A tyrosine on a strand, flanked by loops and short stretches of helix, marks the site considered here on cellulose synthase from Oleomonas cavernae. The binder is a helical minibinder of 75 residues. Every structure and every outcome described is computed, not measured.

Target sequence: MDHLLAEAPGRSLAYHAGRHASLQWRAFVAALARTLYDNAEDGDADAFLREVGTNMARALPLPQVATLEELEAAMNAKWADLDWGWVRLREGTGDVGIVHGATPTGFAEDTGGTWGRASVPLLEGLYTEWFAAQQGPSHLAVSLVGERAEPLHLRYGR

Starting binder: SDTPEEKKQKAKIEKEVLDLALEISAVLFGPGIPPSSNLDYIQAKPAMAGMSLEEMRAFKELMKKRLEEAKKAKQ

In silico complex, binder last:
């Protein structure tokens, strides 16, 4: 019972995040992700998805801002418009922490979970480009912390 | 690993780079944004993690270039 209660907030968030994905696109997005990982080596598939994420960020430009709090607000304005969940930014020791919740993943059409998996390199590329567009140093990048989870934990650093 | 002299020089350059980041922010957005929320500062600090002394010197020169670019953009 105690472990079920400790997991309840995360499971409720995952349920709601999965319901944000548009019905007309769920089967397509799931099939696309599965076909990509079935037909490319994992490293090549991840690199392709990071490039897709880079291009998404370029299509969703943020204003130039002065503070981390303003950056978080600008990112959240985009995510709210897209129904892609929410983000929290936090300065860490030697990096910037990124927590992204309620991504449009986890829907039933993604039976093998490959879209959920694909969303990680996609967001890595997207966030890397958003930081770079704020004049971020070119050798910094965004990467997953630990394993994929809800919410997703990423970091911006070396 | 770094010698004591190398550590001293790295600390000096780190402070100079972070001061340059605050200067860039002040040129673009006005003074008074403290390090704890300053996006230019927050991005510059992790950039130097793991750099050699030579790499830090090069990064300092890049930051000087960015400062000059910011000043020209505000003219």
């Amino acid at each position: 019972m105690d472990h079920l209660l400790a997991e309840a907030p995360g499971r409720s968030l995952a349920y709601h995040a999965g319901r944000h994905a548009s019905l007309q696109w769920r089967a397509f997005v799931a099939a696309l992700a599965r076909t990509l990982y079935d037909n490319a080596e994992d490293g090549d598939a991840d690199a392709f998805l990071r490039e897709v994420g880079t291009n998404m960020a370029r299509a969703l430009p943020l204003p130039q801002v002065a503070t981390l709090e303003e950056l978080e607000a600008a990112m959240n304005a985009k995510w709210a418009d897209l129904d892609w969940g929410w983000v929290r930014l936090r300065e860490g020791t030697g990096d910037v922490g990124i927590v992204h919740g309620a991504t449009p993943t986890g829907f039933a059409e993604d039976t093998g979970g490959t879209w959920g998996r694909a969303s990680v390199p996609l967001l890595e590329g997207l966030y890397t480009e958003w930081f770079a567009a704020q004049q971020g140093p070119s050798h910094l990048a965004v990467s997953l912390v630990g394993e994929r989870a809800e919410p997703l934990h990423l970091r911006y650093g070396r | 690993s770094d010698t004591p002299e190398e550590k001293k020089q790295k600390a000096k350059i780190e402070k100079e780079v972070l001061d340059l980041a605050l200067e860039i922010s002040a040129v673009l957005f006005g003074p008074g944004i403290p390090p704890s929320s300053n996006l230019d500062y927050i991005q510059a600090k992790p950039a130097m993690a793991g750099m050699s002394l030579e790499e830090m010197r090069a990064f300092k020169e890049l930051m000087k270039k960015r400062l000059e670019e910011a000043k020209k953009a505000k003219q």

The binder's second helix runs along the site, with Gln43 against that tyrosine, the target's Tyr156. Each variant is compared with the baseline, the best design so far, and all substitutions are in the binder.

## I42L and F59N

The binder's Ile42 rests on target Leu68 and Glu91, and its Phe59 on target Pro137. By the model's reckoning, the I42L/F59N variant binds about as well as the baseline, which is retained. Leu42 keeps the same partners, while Asn59 has no lasting contact. The aromatic ring therefore appears dispensable.

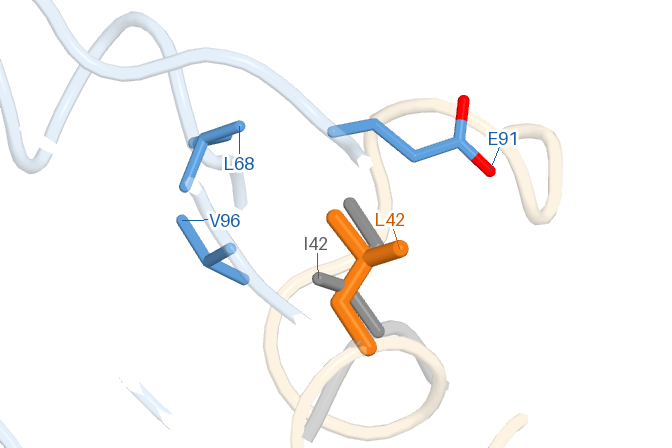
I42L beside target Leu68, Glu91 and Val96, with the old side chain gray, the new one orange and target residues blue. These views use one predicted model apiece and draw its polar contacts as dashes; the text follows the consensus of the predictions, so the two can differ.

## L39E and P46M

The binder's Leu39 lies against target Thr67, Leu71 and Gln134 and makes a main-chain hydrogen bond with Ala66. Its Pro46 touches target Gly94. When you introduce L39E and P46M, predicted affinity falls sharply, and no reliable binding arrangement emerges. Burying a carboxylate beside Leu71 would be costly, though Met46 may share responsibility.

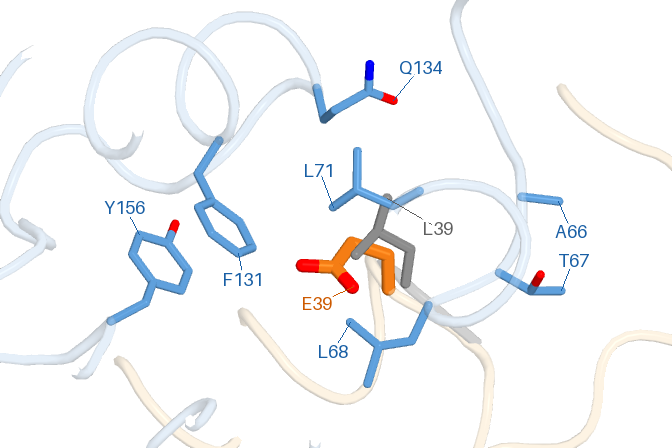
L39E, laid onto the baseline pose, among target residues including Thr67, Leu71 and Gln134.

## I33F and L39K

I33F alters a binder loop residue that grazes target Ala66 and Thr67, while L39K replaces the leucine beside target Leu71. This variant's modelled binding falls far short of the baseline's, and its placement is uncertain. Charge of either sign may be unwelcome at position 39, although the bulkier Phe33 is not excluded as a cause.

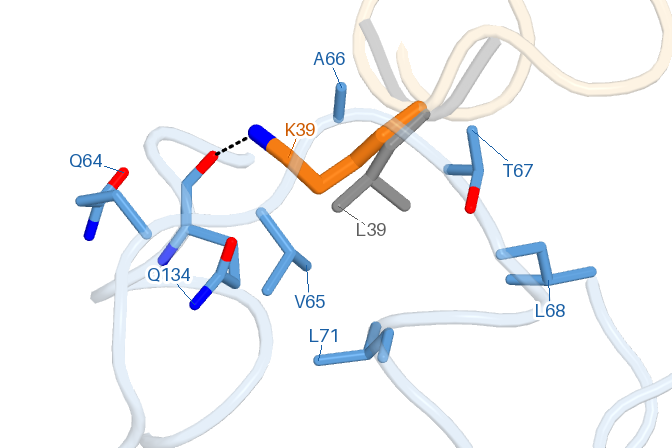
L39K near target Ala66, Thr67, Leu71 and Gln134.

## A47H and G50E

The binder's Ala47 sits against target Pro137 and Leu140, with its backbone hydrogen-bonded to His139. Its Gly50 has no regular partner. The model rates A47H/G50E a much weaker binder than the baseline. His47 keeps Pro137 and gains Ser138 and a backbone bond to Arg158, but loses Leu140 and His139. Glu50 stays clear of the target. The ring may be too large here, or the binder's loop may need glycine's flexibility.

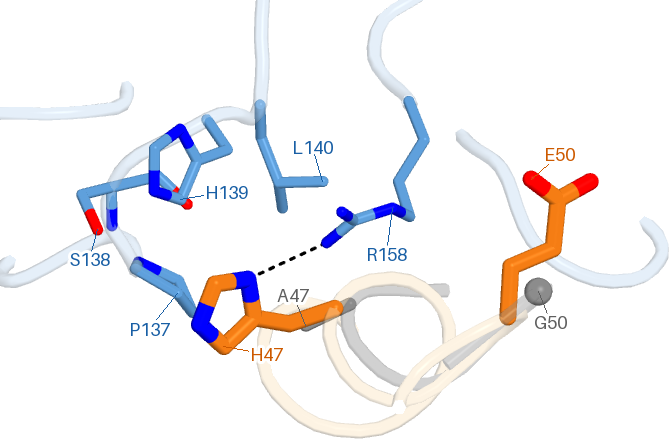
A47H and G50E near the target's Pro137 to Leu140 loop and Arg158.

## S37Y and G50K

The binder's Ser37 touches target Thr67 and pairs with Leu68 through the backbone, whereas Gly50 makes no consistent contact. With S37Y and G50K in place, expected affinity drops steeply, and the binder cannot be positioned with confidence. Tyrosine might crowd the backbone pairing, but the loss of glycine is another possible explanation.

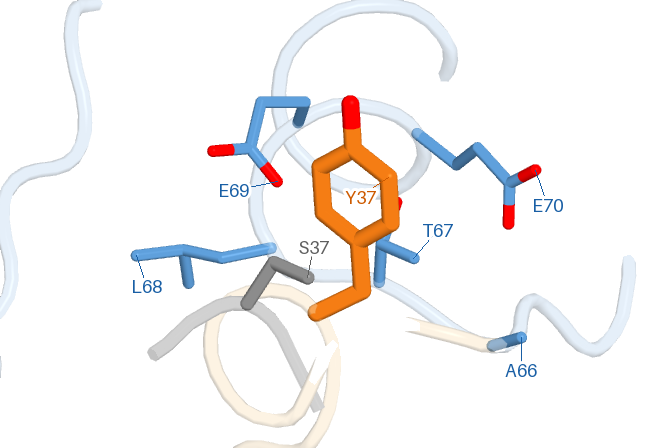
S37Y, superimposed on the baseline pose, beside target Ala66 to Glu70.

## I33M and S37T

I33M and S37T both alter the binder loop that passes target Thr67, which Ile33 brushes and Ser37 contacts. In the prediction, this variant greatly underperforms the baseline and finds no dependable pose. Such modest changes suggest a loop sensitive to side-chain shape, without showing which position matters.

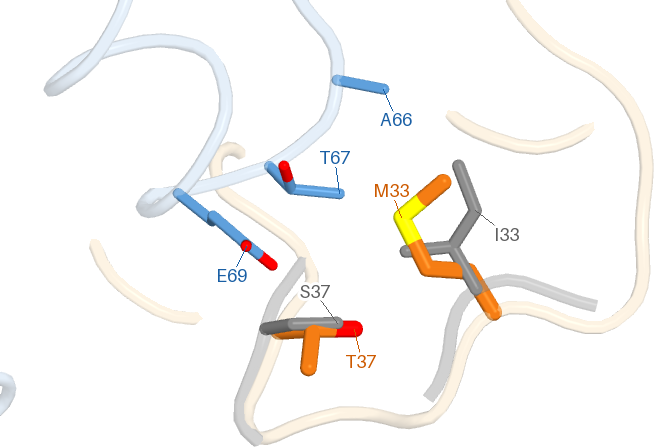
S37T and I33M near target Ala66, Thr67 and Glu69.

## S37Y, I42L and Q43N

S37Y and I42L change the binder's two neighbors of target Leu68. Q43N shortens the glutamine that leans on and hydrogen-bonds to target Tyr156. By the model's estimate, the variant is a far weaker binder, with no trustworthy placement. Since Leu42 was tolerated earlier, suspicion falls on bulky Tyr37 or on Asn43, which may not reach Tyr156.

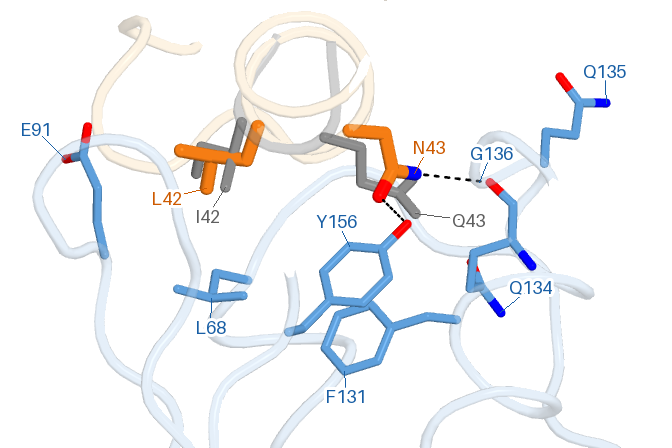
Q43N and I42L with target residues including Leu68, Glu91, Gln134 and Tyr156.

## A47M and R66L

A47M enlarges the binder's alanine beside target Pro137, and R66L removes an arginine that hydrogen-bonds to the backbone of target Gln135. When you make both substitutions, computed affinity falls heavily. Met47 trades Pro137 for Ser138, and Leu66 makes no stable contact. Crowding at position 47 would fit the histidine result too, but the lost arginine bond could also contribute.

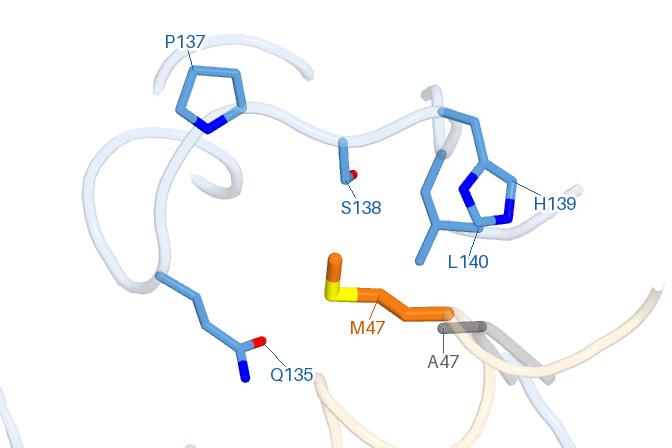
A47M beside target Gln135 and Pro137 to Leu140.

## L28E and D40Q

The binder's Leu28, in the first helix, has no persistent target contact, and its Asp40 only skims target Gln134. The L28E/D40Q variant's predicted binding outperforms the baseline, so it becomes the new baseline. Gln40 hydrogen-bonds to the backbone of Gln134, plausibly because it is longer than aspartate and can donate a hydrogen bond. Glu28 remains off the interface, but an indirect contribution is possible.

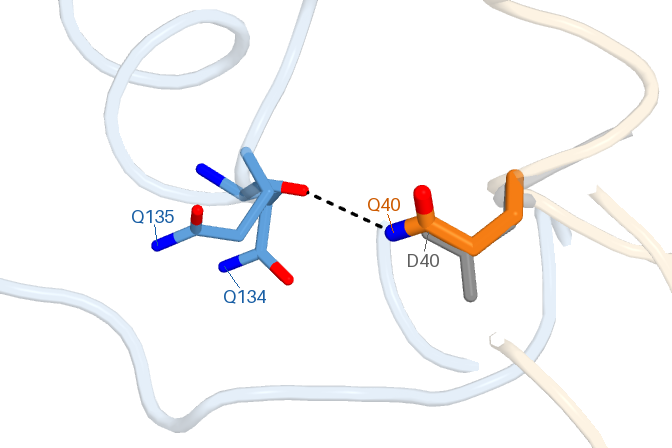
D40Q next to target Gln134 and Gln135.

## L39V and F59I

L39V shortens the binder's leucine against target Leu71 and Gln134, and F59I replaces the ring on target Pro137. The model judges this variant much weaker than the baseline. Val39 keeps its backbone bond to Ala66 but reaches neither Leu71 nor Gln134, and Ile59 has no sustained contact. Because Phe59 was replaceable before, the likelier cause is that valine underfills the pocket.

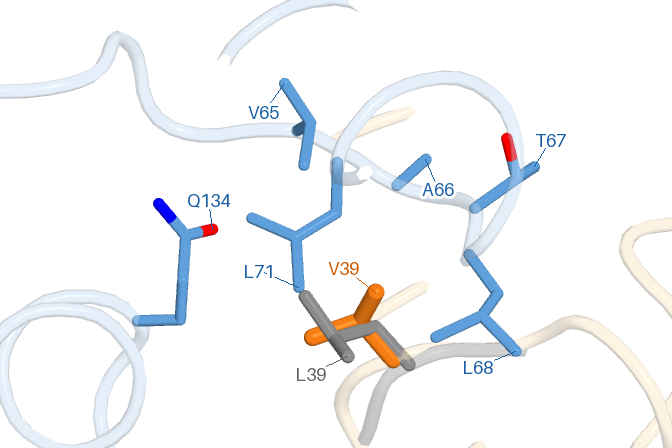
L39V among target residues including Ala66, Thr67, Leu71 and Gln134.

## F29W and L39T

The binder's Phe29 covers target Gln64, Val65 and Ala66, near the pocket that holds Leu39. When F29W and L39T go in, predicted affinity declines sharply. The binder shifts, bringing Trp29 against target Trp86, Val99 and Pro151, and Thr39 into a hydrogen bond with Glu150. These new contacts probably reflect loss of the original fit, to which either substitution could contribute.

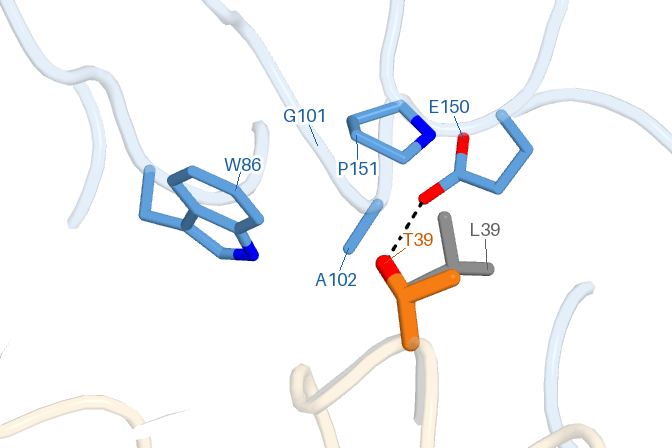
L39T, with the old binder laid onto the new pose, near target Trp86, Glu150 and Pro151.

## F29A, M51L and F59Q

F29A removes the binder's ring from target Gln64 to Ala66. M51L alters a residue at the fringe of target His139 and Arg158, and F59Q changes the partner of target Pro137. The variant's computed binding underperforms the baseline, which stands. Ala29 only grazes Ala66, Leu51 stays peripheral, and Gln59 has no firm contact. Lost packing at position 29 is the most plausible cause, though it is not isolated.

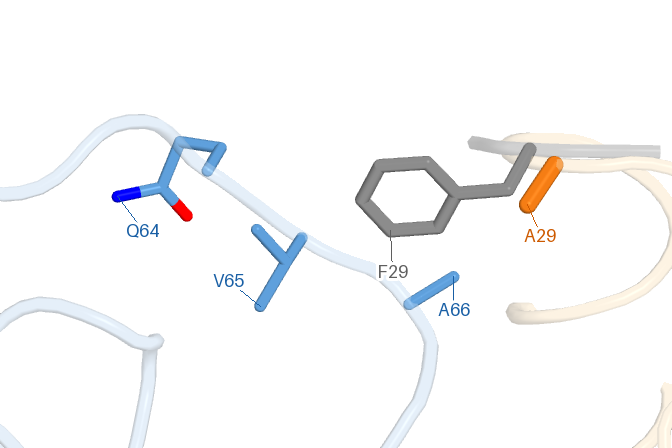
F29A opposite target Gln64, Val65 and Ala66.

## A49I and F59I

The binder's Ala49 hydrogen-bonds through its backbone to target Arg158, and its Phe59 meets target Pro137. As the model sees it, A49I/F59I is about as good a binder as the baseline, and it is not carried forward. Ile49 keeps the bond and adds contact with Gly94, while Ile59 just brushes His139. Tolerance of Ile59 here strengthens the case against Val39 in the earlier pairing.

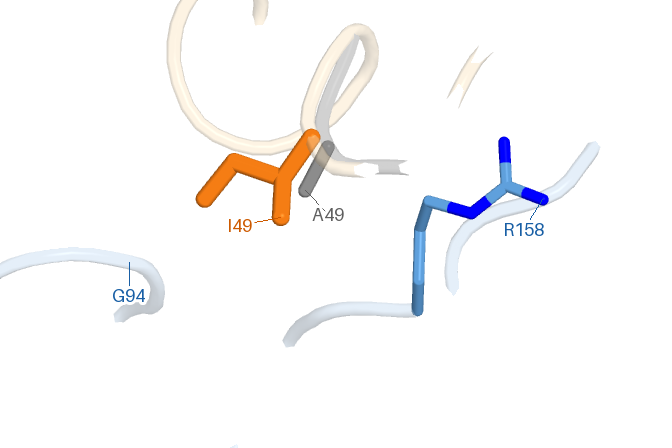
A49I near target Gly94 and Arg158.

## S37D, Q43M and P46L

In the baseline, binder Ser37 adjoins target Thr67 and Leu68, binder Gln43 hydrogen-bonds to target Tyr156 and the Gln134 backbone, and binder Pro46 touches target Gly94 and Asp95. When you introduce S37D, Q43M and P46L, predicted affinity rises, and this variant becomes the baseline.

Asp37 preserves serine's contacts. Met43 gives up the hydrogen bonds and nestles against Gln134, Gly136 and Tyr156, while Leu46 extends to Tyr156 as well. Nonpolar packing around the tyrosine may be worth more than the lost bonds, but no single substitution can be credited.

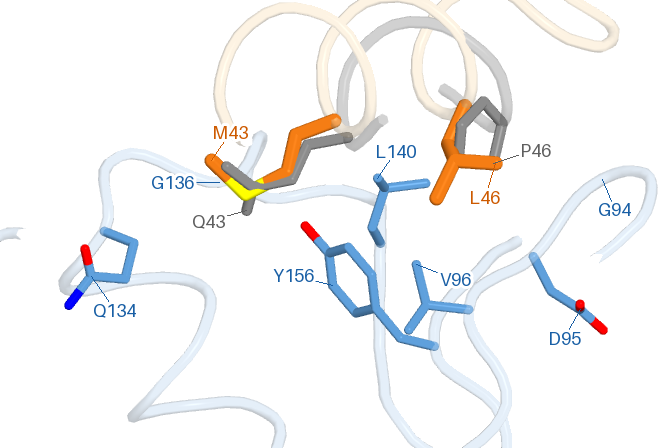
Q43M and P46L with target residues including Gly94, Asp95, Gln134, Gly136 and Tyr156.

## L39Q and M51L

L39Q puts an amide in place of the binder's leucine against target Leu71, and M51L changes a marginal neighbor of target His139 and Arg158. The variant's expected binding lags far behind the baseline. Gln39 hydrogen-bonds to Gln134 and the Val65 backbone but loses Leu71, and binder Met43 leaves Tyr156. Leu51 remains marginal. The new bonds apparently cannot replace leucine's hydrophobic fit.

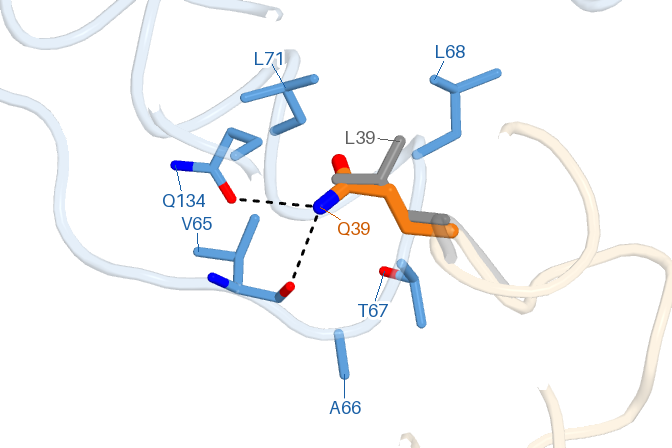
L39Q among target residues including Val65, Leu71 and Gln134.

## I42H and A47Q

The binder's Ile42 contacts target Leu68 and Glu91. Its Ala47 touches target Pro137, with backbone bonds to His139 and Arg158. By the model's reckoning, I42H/A47Q binds far more weakly than the baseline. His42 hydrogen-bonds to Glu91 but abandons Leu68, Gln47 loses both backbone bonds, and binder Asp37 no longer pairs with Leu68. Polarity at 42, bulk at 47, or both may unseat the helix.

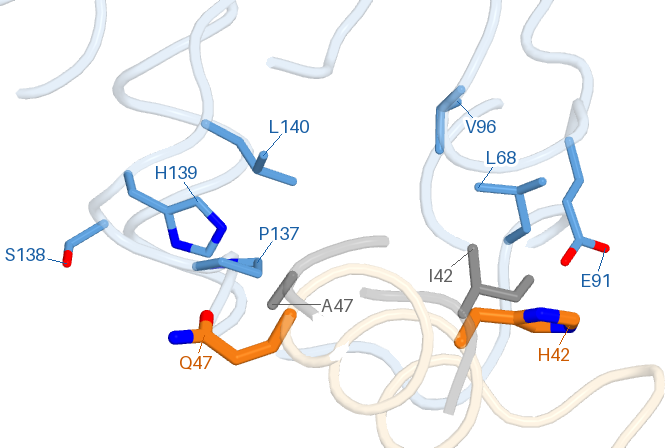
A47Q and I42H near target Leu68, Glu91 and the Pro137 to Leu140 loop.

## The resulting design

The best design carries L28E, S37D, D40Q, Q43M and P46L. It is predicted to bind far better than the start, with a confidently modelled interface.

Final binder: SDTPEEKKQKAKIEKEVLDLALEISAVEFGPGIPPSDNLQYIMAKLAMAGMSLEEMRAFKELMKKRLEEAKKAKQ

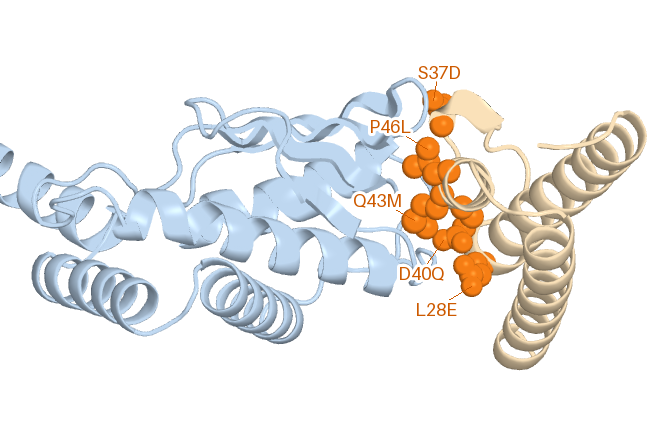
The final complex, with the target pale blue, the binder pale orange and side chains that differ from the start as orange spheres.

## What the target wants

The predictions favor a hydrophobic face on the binder's second helix. Leu39 fills the pocket by target Leu71, and every variant with a charged, polar or shorter residue there fares much worse, though always alongside another change. Position 42 suits isoleucine or leucine against target Leu68, and Met43 and Leu46 together cover target Tyr156.

Around this core, the models favor Phe29 over target Gln64 to Ala66, Gln40 bonded to the target's Gln134 backbone, and Arg66 bonded to that of Gln135. Serine or aspartate at 37 and alanine at 47 preserve backbone hydrogen bonds to the target, while positions 49 and 59 appear permissive. The predictions argue against tyrosine or threonine at 37, bulk at 47, and trading the packing of 39 or 42 for side-chain hydrogen bonds.